The starting design is an antibody Fv set against a helix and neighbouring loop of a DUF4911 domain-containing protein from Caldilineaceae. All structures and outcomes here are computed, so statements about binding reflect the predicted quality of the interface and rest on no experiment.

Target sequence: MSQGLNCRILVKQHLSDRWAEWFGGLHVQNLPTGEALLFGTVPDHAALYGVLTHMRDLDVQILSVDAIPVDLPEPHADLPAATAGR

Starting design: VH: EVQLVESGGGLVQPGGSLRLSCAASGYSLRHYAMNWVRQAPGKGLEWVGMIAFALGQTRYNQKFKDRFTISVDKSKNTLYLQMNSLRAEDTAVYYCAREDDYFSIDTRFYWGQGTLVTVSS VL: DIQMTQSPSSLSASVGDRVTITCRASKTIKKYLAWYQQKPGKAPKLLIYSASSLESGVPSRFSGSGSGTDFTLTISSLQPEDFATYYCQQDYSDPLTFGQGTKVEIK

Modelled complex:
């Protein structure tokens, strides 16, 4: 199993889908109240800091950051144990 | 007022190369995405590509990726379009366009006057 | 690539007429659409961004509407200075693409 981070980042403005790849490939949900929620999984803390650095360089106003360690699925990780043993 | 001035257009033979310039005055390009858009005579608009200065990223219409290169010279506050292996169909007016708030859904283009490139034997 | 199709290709109208131009995207572009006006020999000029937001300094007779795949530019009372070619542009995904243009002729 690989260790990653499940992230939720709330920012003050709506973001363009064209630039989602620069935010660690996180999903972007533009909220009706004018904020945007970026969410999904990044591989490690360095990836998270990279996303935050890009947000700072773009003058994106970060309202909150939540990150929780999670196990990342490996390729074929959801195959039955029979594949691994049998 | 947006102040963008393209230059470097002219007549070039097929297979030749040409470098276009787009100079911004009164402000720094580092806060914007800068785009190249062309318009063949009597035709519509075609996006060539862009550079997002803060992200260090260029993006191209794949039609041009192998022949055209977009760059910026920070010390001269100048955007460039290097065009190689030019063909007759590359004949067009080439515009640079400043893209404001390019990271947001409210992005907008503000255009220079354009420079004419003619590719002819 | 997302194709943008404008309708009509050209139209003739009288001063004071209400003019409607449509733009259809081949895939949803949400509200990532701008309208530009281009007069002969000039660069395009921004009219509408984000489908319906009026650019500063643009007369209020211009309005935009729509989301998803179908968009409309409306000129509520055509003026002599409005004869031009109008383009829609999507900025949802690369490559950025424009409609083929709609030429508006007075009279």
């Amino acid at each position: 199993m690989s260790q990653g981070l499940n992230c939720r980042i709330l920012v003050k403005q709506h973001l363009s889908d064209r630039w989602a790849e620069w935010f660690g490939g996180l999903h972007v949900q533009n909220l009706p109240t004018g904020e945007a929620l970026l969410f999904g999984t990044v591989p490690d803390h360095a990836a998270l800091y990279g996303v935050l650095t890009h947000m700072r360089d773009l003058d994106v106003q970060i309202l909150s950051v939540d990150a929780i360690p999670v196990d990342l699925p490996e390729p074929h990780a959801d195959l039955p144990a029979a594949t691994a043993g049998r | 007022e947006v102040q963008l001035v393209e230059s470097g257009g002219g007549l070039v033979q097929p297979g030749g190369s040409l470098r276009l310039s787009c100079a911004a005055s009164g402000y720094s390009l580092r806060h914007y995405a800068m785009n190249w858009v062309r318009q063949a005579p009597g035709k519509g608009l075609e996006w060539v590509g862009m550079i997002a200065f803060a992200l260090g990223q260029t993006r191209y219409n794949q039609k041009f990726k192998d022949r055209f290169t977009i760059s910026v010279d920070k010390s001269k506050n100048t955007l460039y379009l290097q065009m190689n292996s030019l063909r007759a169909e590359d004949t067009a007016v080439y515009y640079c366009a400043r893209e404001d708030d390019y990271f947001s859904i409210d992005t907008r283009f503000y255009w220079g006057q354009g420079t004419l490139v003619t590719v002819s034997s | 690539d997302i194709q943008m199709t404008q309708s009509p290709s050209s139209l003739s109208a009288s001063v004071g007429d209400r003019v409607t131009i449509t733009c259809r995207a081949s895939k949803t572009i949400k509200k990532y659409l701008a309208w530009y006006q281009q007069k002969p020999g000039k660069a395009p000029k921004l009219l509408i961004y984000s489908a319906s937001s009026l650019e500063s300094g643009v007369p209020s007779r211009f309005s935009g509407s729509g989301s998803g795949t179908d968009f409309t530019l409306t000129i509520s009372s055509l003026q002599p200075e409005d004869f031009a070619t109008y383009y829609c542009q999507q900025d949802y995904s690369d490559p950025l693409t424009f409609g083929q243009g709609t030429k508006v002729e007075i009279k």

Numbering is sequential along each chain. Binder residues are marked VH or VL, and unmarked residues belong to the target. VH Met50, VH Ala52, VH Leu55 and VH Tyr102 gather around Trp19, part of a largely nonpolar patch with Trp22 and Leu58. Nearby, salt bridges join Asp17 to VL Lys30, Arg18 to VH Glu99 and VL Asp94, and Glu21 to VH Arg59. This design is the first lead, and each mutant is made from the current lead and compared with it.

The first mutant combines VL S93D and VL D94I in CDR-L3 and is predicted to bind about as well as the lead. VL Ile94 only grazes Arg18, giving up the salt bridge, and VL Asp93 finds no steady partner. Packing shifts elsewhere, with VH Ala33 reaching Trp19 and VH Met50 reaching Trp22, which may offset the loss.

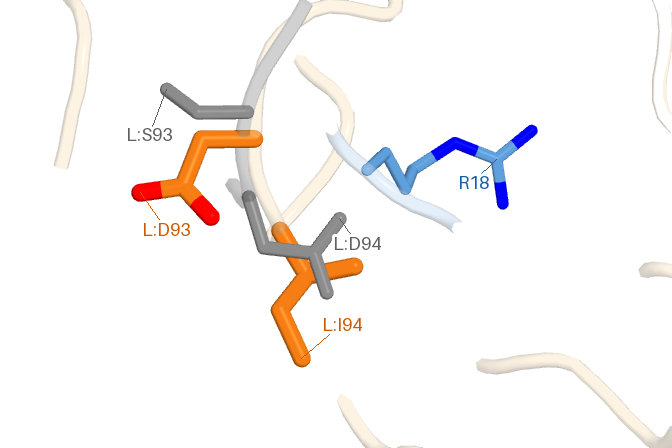
VL D94I and VL S93D near Arg18, with old side chains in gray, new ones in orange and the target in blue. Throughout, dashed lines are the polar contacts of just the one model drawn; only those that persist from model to model count as bonds in the text.

Under VH A33V, in CDR-H1, predicted affinity goes down. The alanine has no steady contact in the lead, and the mutant cannot be placed reliably on the target. A branched side chain may be too bulky this close to Trp19.

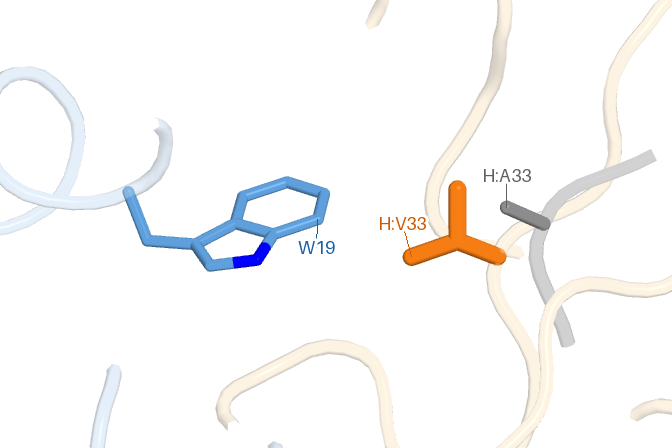
VH A33V beside Trp19.

VL Y32L with VL L96I produces looser modelled binding than the current lead. VL Tyr32 lies against Ser16 and Asp17 and hydrogen-bonds to both the backbone and side chain of Asp17, while VL Leu96 rests on Arg18. The mutant's pose is uncertain. Leucine cannot supply the tyrosine's hydrogen bonds, but either mutation could contribute.

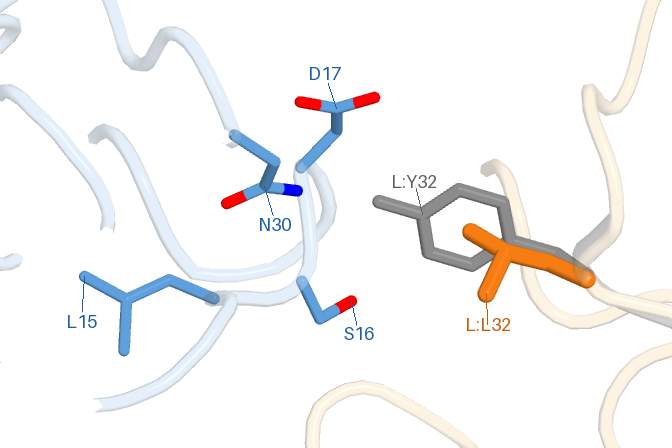
VL Y32L, overlaid on the lead's pose, with Leu15, Ser16 and Asp17.

The mutant carrying VH Q57F and VL S93Q is predicted to bind more weakly. VH Gln57 both touches and hydrogen-bonds to Trp22, whereas VL Ser93 merely brushes Arg18. Losing that hydrogen bond is a plausible cause, though with paired mutations and no dependable pose it remains a guess.

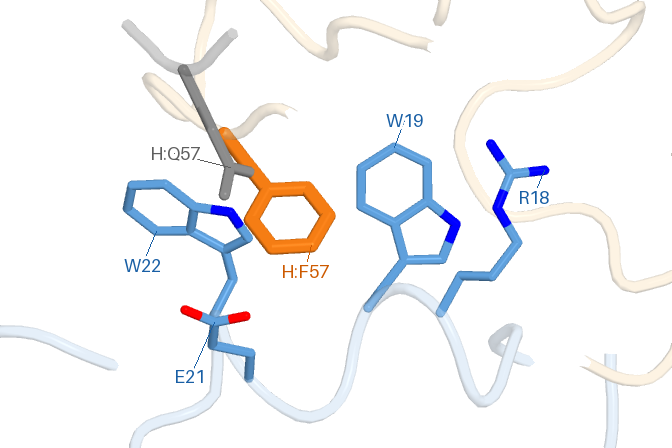
VH Q57F with Arg18, Trp19, Glu21 and Trp22.

Under VH L55I, in CDR-H2, computed affinity holds steady. Leucine spans Trp19, Trp22, His54 and Leu58, while isoleucine, branching nearer the backbone, keeps only Trp22 and Leu58. The lost contacts appear to matter little.

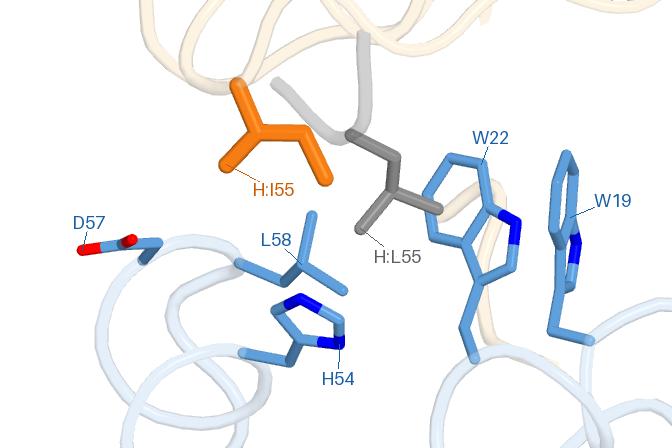
VH L55I among Trp19, Trp22, His54 and Leu58.

VH L55N produces predicted binding roughly equivalent to the lead's. The polar asparagine retains only the packing against Trp22. Taken with the isoleucine result, this suggests that a residue can touch much of the target without being essential.

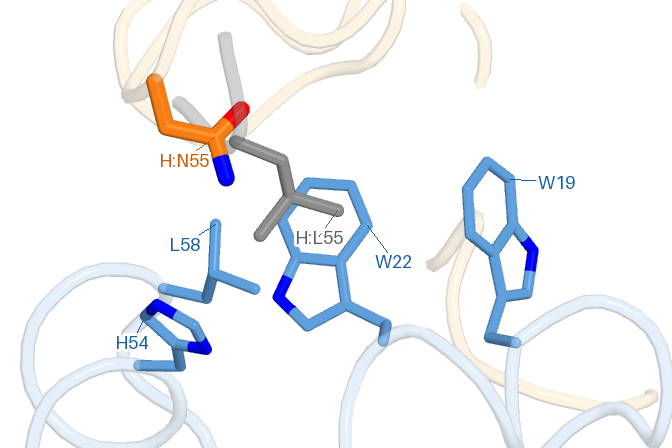
VH L55N among Trp19, Trp22, His54 and Leu58.

With VL Y32L alone, the mutant is expected to bind more weakly than the lead. No trustworthy pose emerges, but this CDR-L1 mutation is evidently harmful without VL L96I. The likely reason is that leucine lacks both the flat ring and the hydroxyl that engage Ser16 and Asp17.

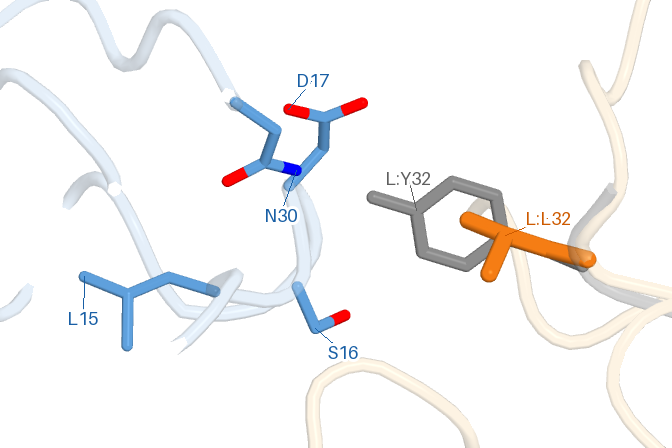
VL Y32L alone, overlaid on the lead's pose, near Ser16 and Asp17.

Under VH Y102H and VH F103L, both in CDR-H3, predicted affinity stays about level. In the lead, VH Tyr102 contacts Trp19 and Leu58, and VH Phe103 contacts Gln13 and Leu58. The mutant's placement is unresolved, so contacts cannot show whether the mutations are each neutral or cancel out.

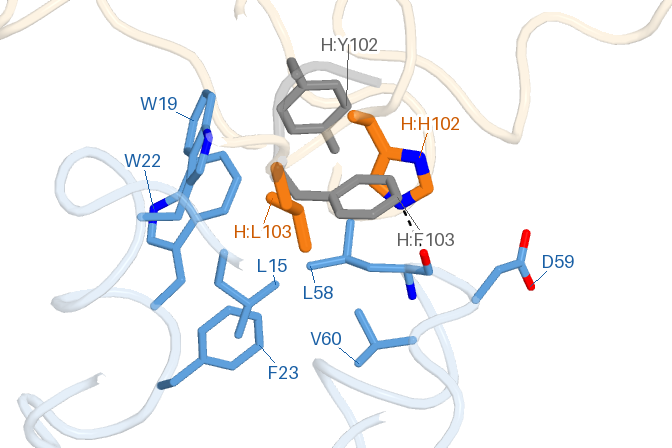
VH Y102H and VH F103L with Leu15, Trp19, Trp22 and Leu58.

VH F103L by itself produces tighter predicted binding and becomes the current lead. The backbone hydrogen bond to Ser16 and the contact with Leu58 survive, while the side chain trades Gln13 for Trp19 and Trp22, and VH Ile105 leaves His14. The smaller, more flexible leucine seems to fit the nonpolar patch better. By inference, VH Y102H cancels this gain in the preceding pair.

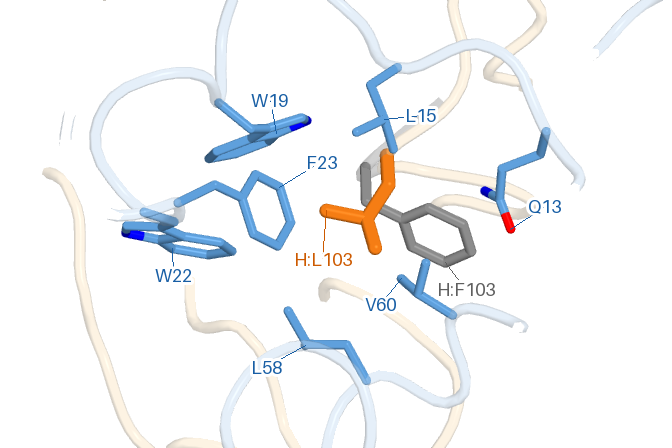
VH F103L with Gln13, Trp19, Trp22 and Leu58.

The mutant pairing VH L103F with VL K30D is predicted to bind far more weakly than the current lead, and has no reliable pose. One mutation undoes the leucine's gain. The other replaces the lysine that bridges to Asp17 with a like charge, which probably adds repulsion, although it is not tested alone.

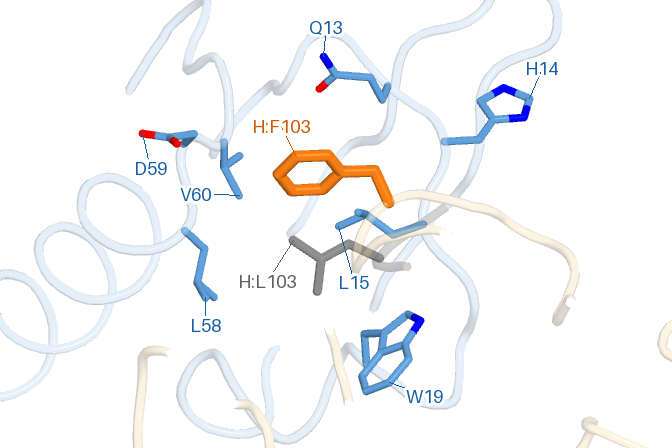
VH L103F with Gln13, His14, Trp19 and Leu58.

Under VH H31R, modelled affinity is essentially unchanged. In the current lead, VH His31 hydrogen-bonds to Asp59, but arginine makes no lasting contact despite its complementary charge. The bond may be dispensable, or new packing of VH Met50 against Trp22 may compensate.

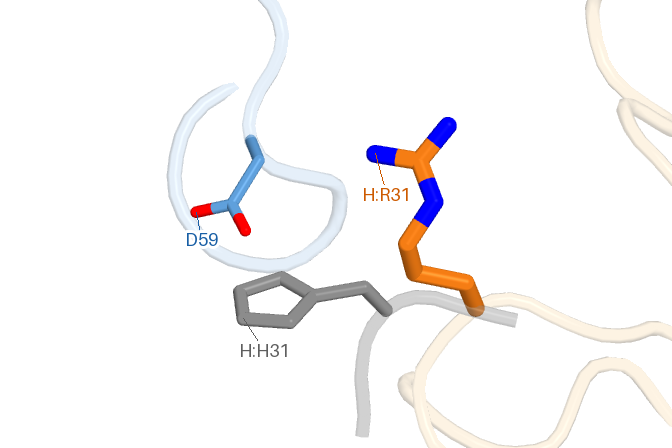
VH H31R near Asp59.

VH S104T with VL Y32W produces much looser predicted binding. VH Ser104 only skims His14 and Ser16, whereas VL Tyr32 is closely engaged with Asp17. Tryptophan is aromatic but larger and without a hydroxyl, so it may spoil that fit. The mutant has no convincing pose, and the threonine may share the blame.

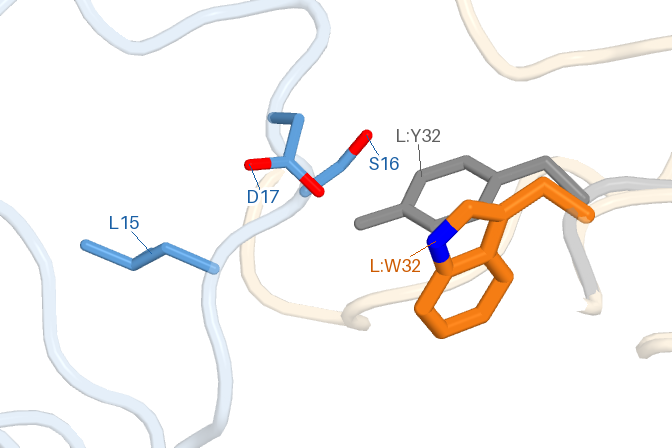
VL Y32W, overlaid on the lead's pose, with Leu15, Ser16 and Asp17.

The VH Y102R mutant is expected to bind more weakly than the current lead. There, the tyrosine lies against Trp19 and Trp22, and its backbone hydrogen-bonds to Trp19. The arginine's contacts are uncertain, but a flexible, charged chain probably covers this patch less well than a broad ring, as the smaller histidine apparently does too.

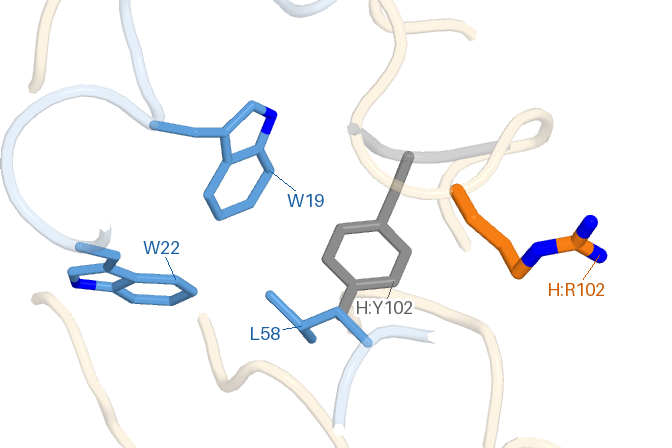
VH Y102R with Trp19, Trp22 and Leu58.

Under VH R30H, predicted affinity holds steady. The arginine's salt bridge to Asp59 disappears, and histidine puts nothing stable in its place. Ion pairs at the edge of an interface often contribute little because water competes for them, which may apply here.

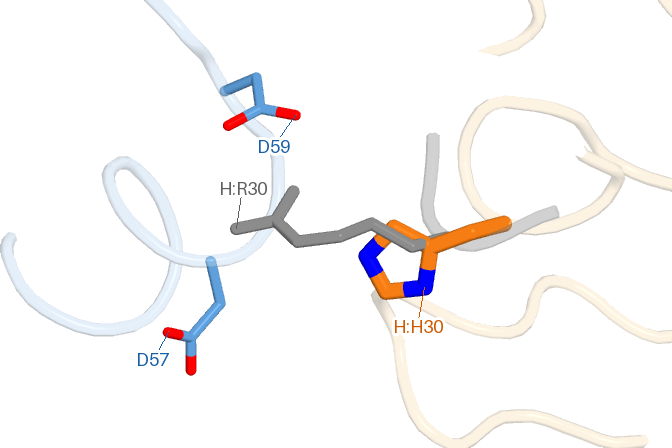
VH R30H near Asp57 and Asp59.

VL D94N produces tighter computed binding and is carried forward. The salt bridge to Arg18 becomes a hydrogen bond with packing. Elsewhere, VH Ala33 meets Trp19, VH Ala52 shifts from Trp22 to Trp19, VH Gln57 gains a hydrogen bond to His54, and VH Arg59 no longer sits close to the like-charged Arg18. A neutral amide may let the interface settle while still holding Arg18, which the earlier isoleucine scarcely reaches.

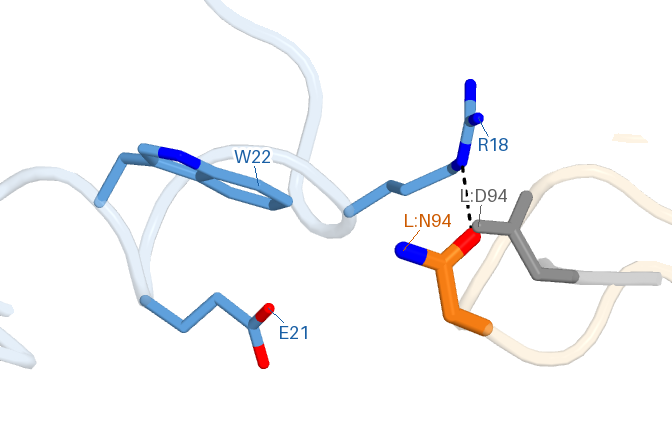
VL D94N with Arg18, Glu21 and Trp22.

The mutant combining VH R30G and VH Q57E is predicted to bind tighter and becomes the lead. Glycine gives up the bridge to Asp59, glutamate keeps the glutamine's hydrogen bonds to Trp22 and His54, and VL Asn94 gains one to Glu21. A carboxylate may accept those bonds more strongly, or glycine may relax CDR-H1, but neither mutation can be credited separately.

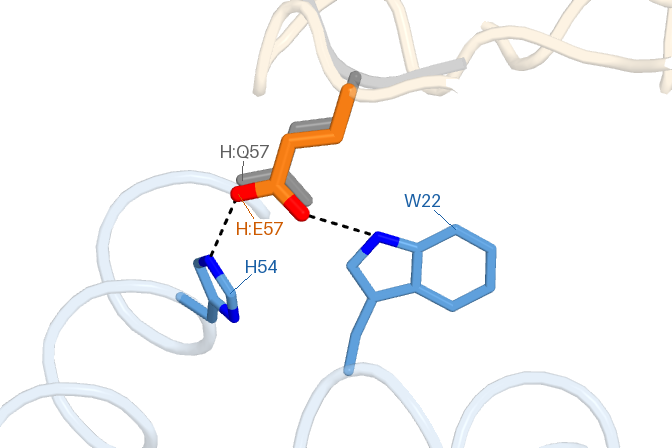
VH Q57E with Trp22 and His54.

The best design overall carries VH R30G, VH Q57E, VH F103L and VL D94N. It is predicted to bind far better than the start, with moderate confidence in the modelled interface.

Final design: VH: EVQLVESGGGLVQPGGSLRLSCAASGYSLGHYAMNWVRQAPGKGLEWVGMIAFALGETRYNQKFKDRFTISVDKSKNTLYLQMNSLRAEDTAVYYCAREDDYLSIDTRFYWGQGTLVTVSS VL: DIQMTQSPSSLSASVGDRVTITCRASKTIKKYLAWYQQKPGKAPKLLIYSASSLESGVPSRFSGSGSGTDFTLTISSLQPEDFATYYCQQDYSNPLTFGQGTKVEIK

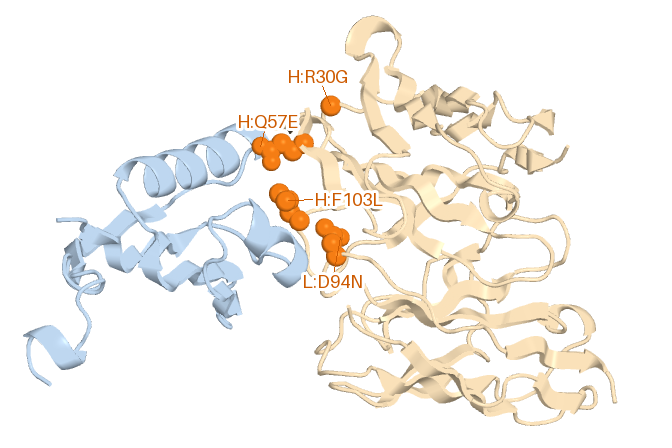
The final complex, with the target in pale blue, the binder in pale orange and side chains that differ from the start as orange spheres.

For this target, the predictions favor nonpolar cover over Trp19, Trp22 and Leu58, with polar partners around it. The cover is best served by tyrosine at VH 102 and by leucine rather than phenylalanine at VH 103, whose backbone bonds to Ser16. VH Met50 and VH Ala52 add packing, alanine is preferred to valine at VH 33, and VH 55 tolerates isoleucine or asparagine.

Among the polar residues, Asp17 is met by VL Tyr32 and the positive VL Lys30, Arg18 by VH Glu99 and a neutral amide at VL 94, and Glu21 by that amide and VH Arg59. A hydrogen-bond acceptor at VH 57 suits Trp22 and His54, while contacts with Asp59 appear optional. The predictions argue against replacing the tyrosine at VL 32 or VH 102 and, on the weaker evidence of paired mutations, against an acid at VL 30 or phenylalanine at VH 57.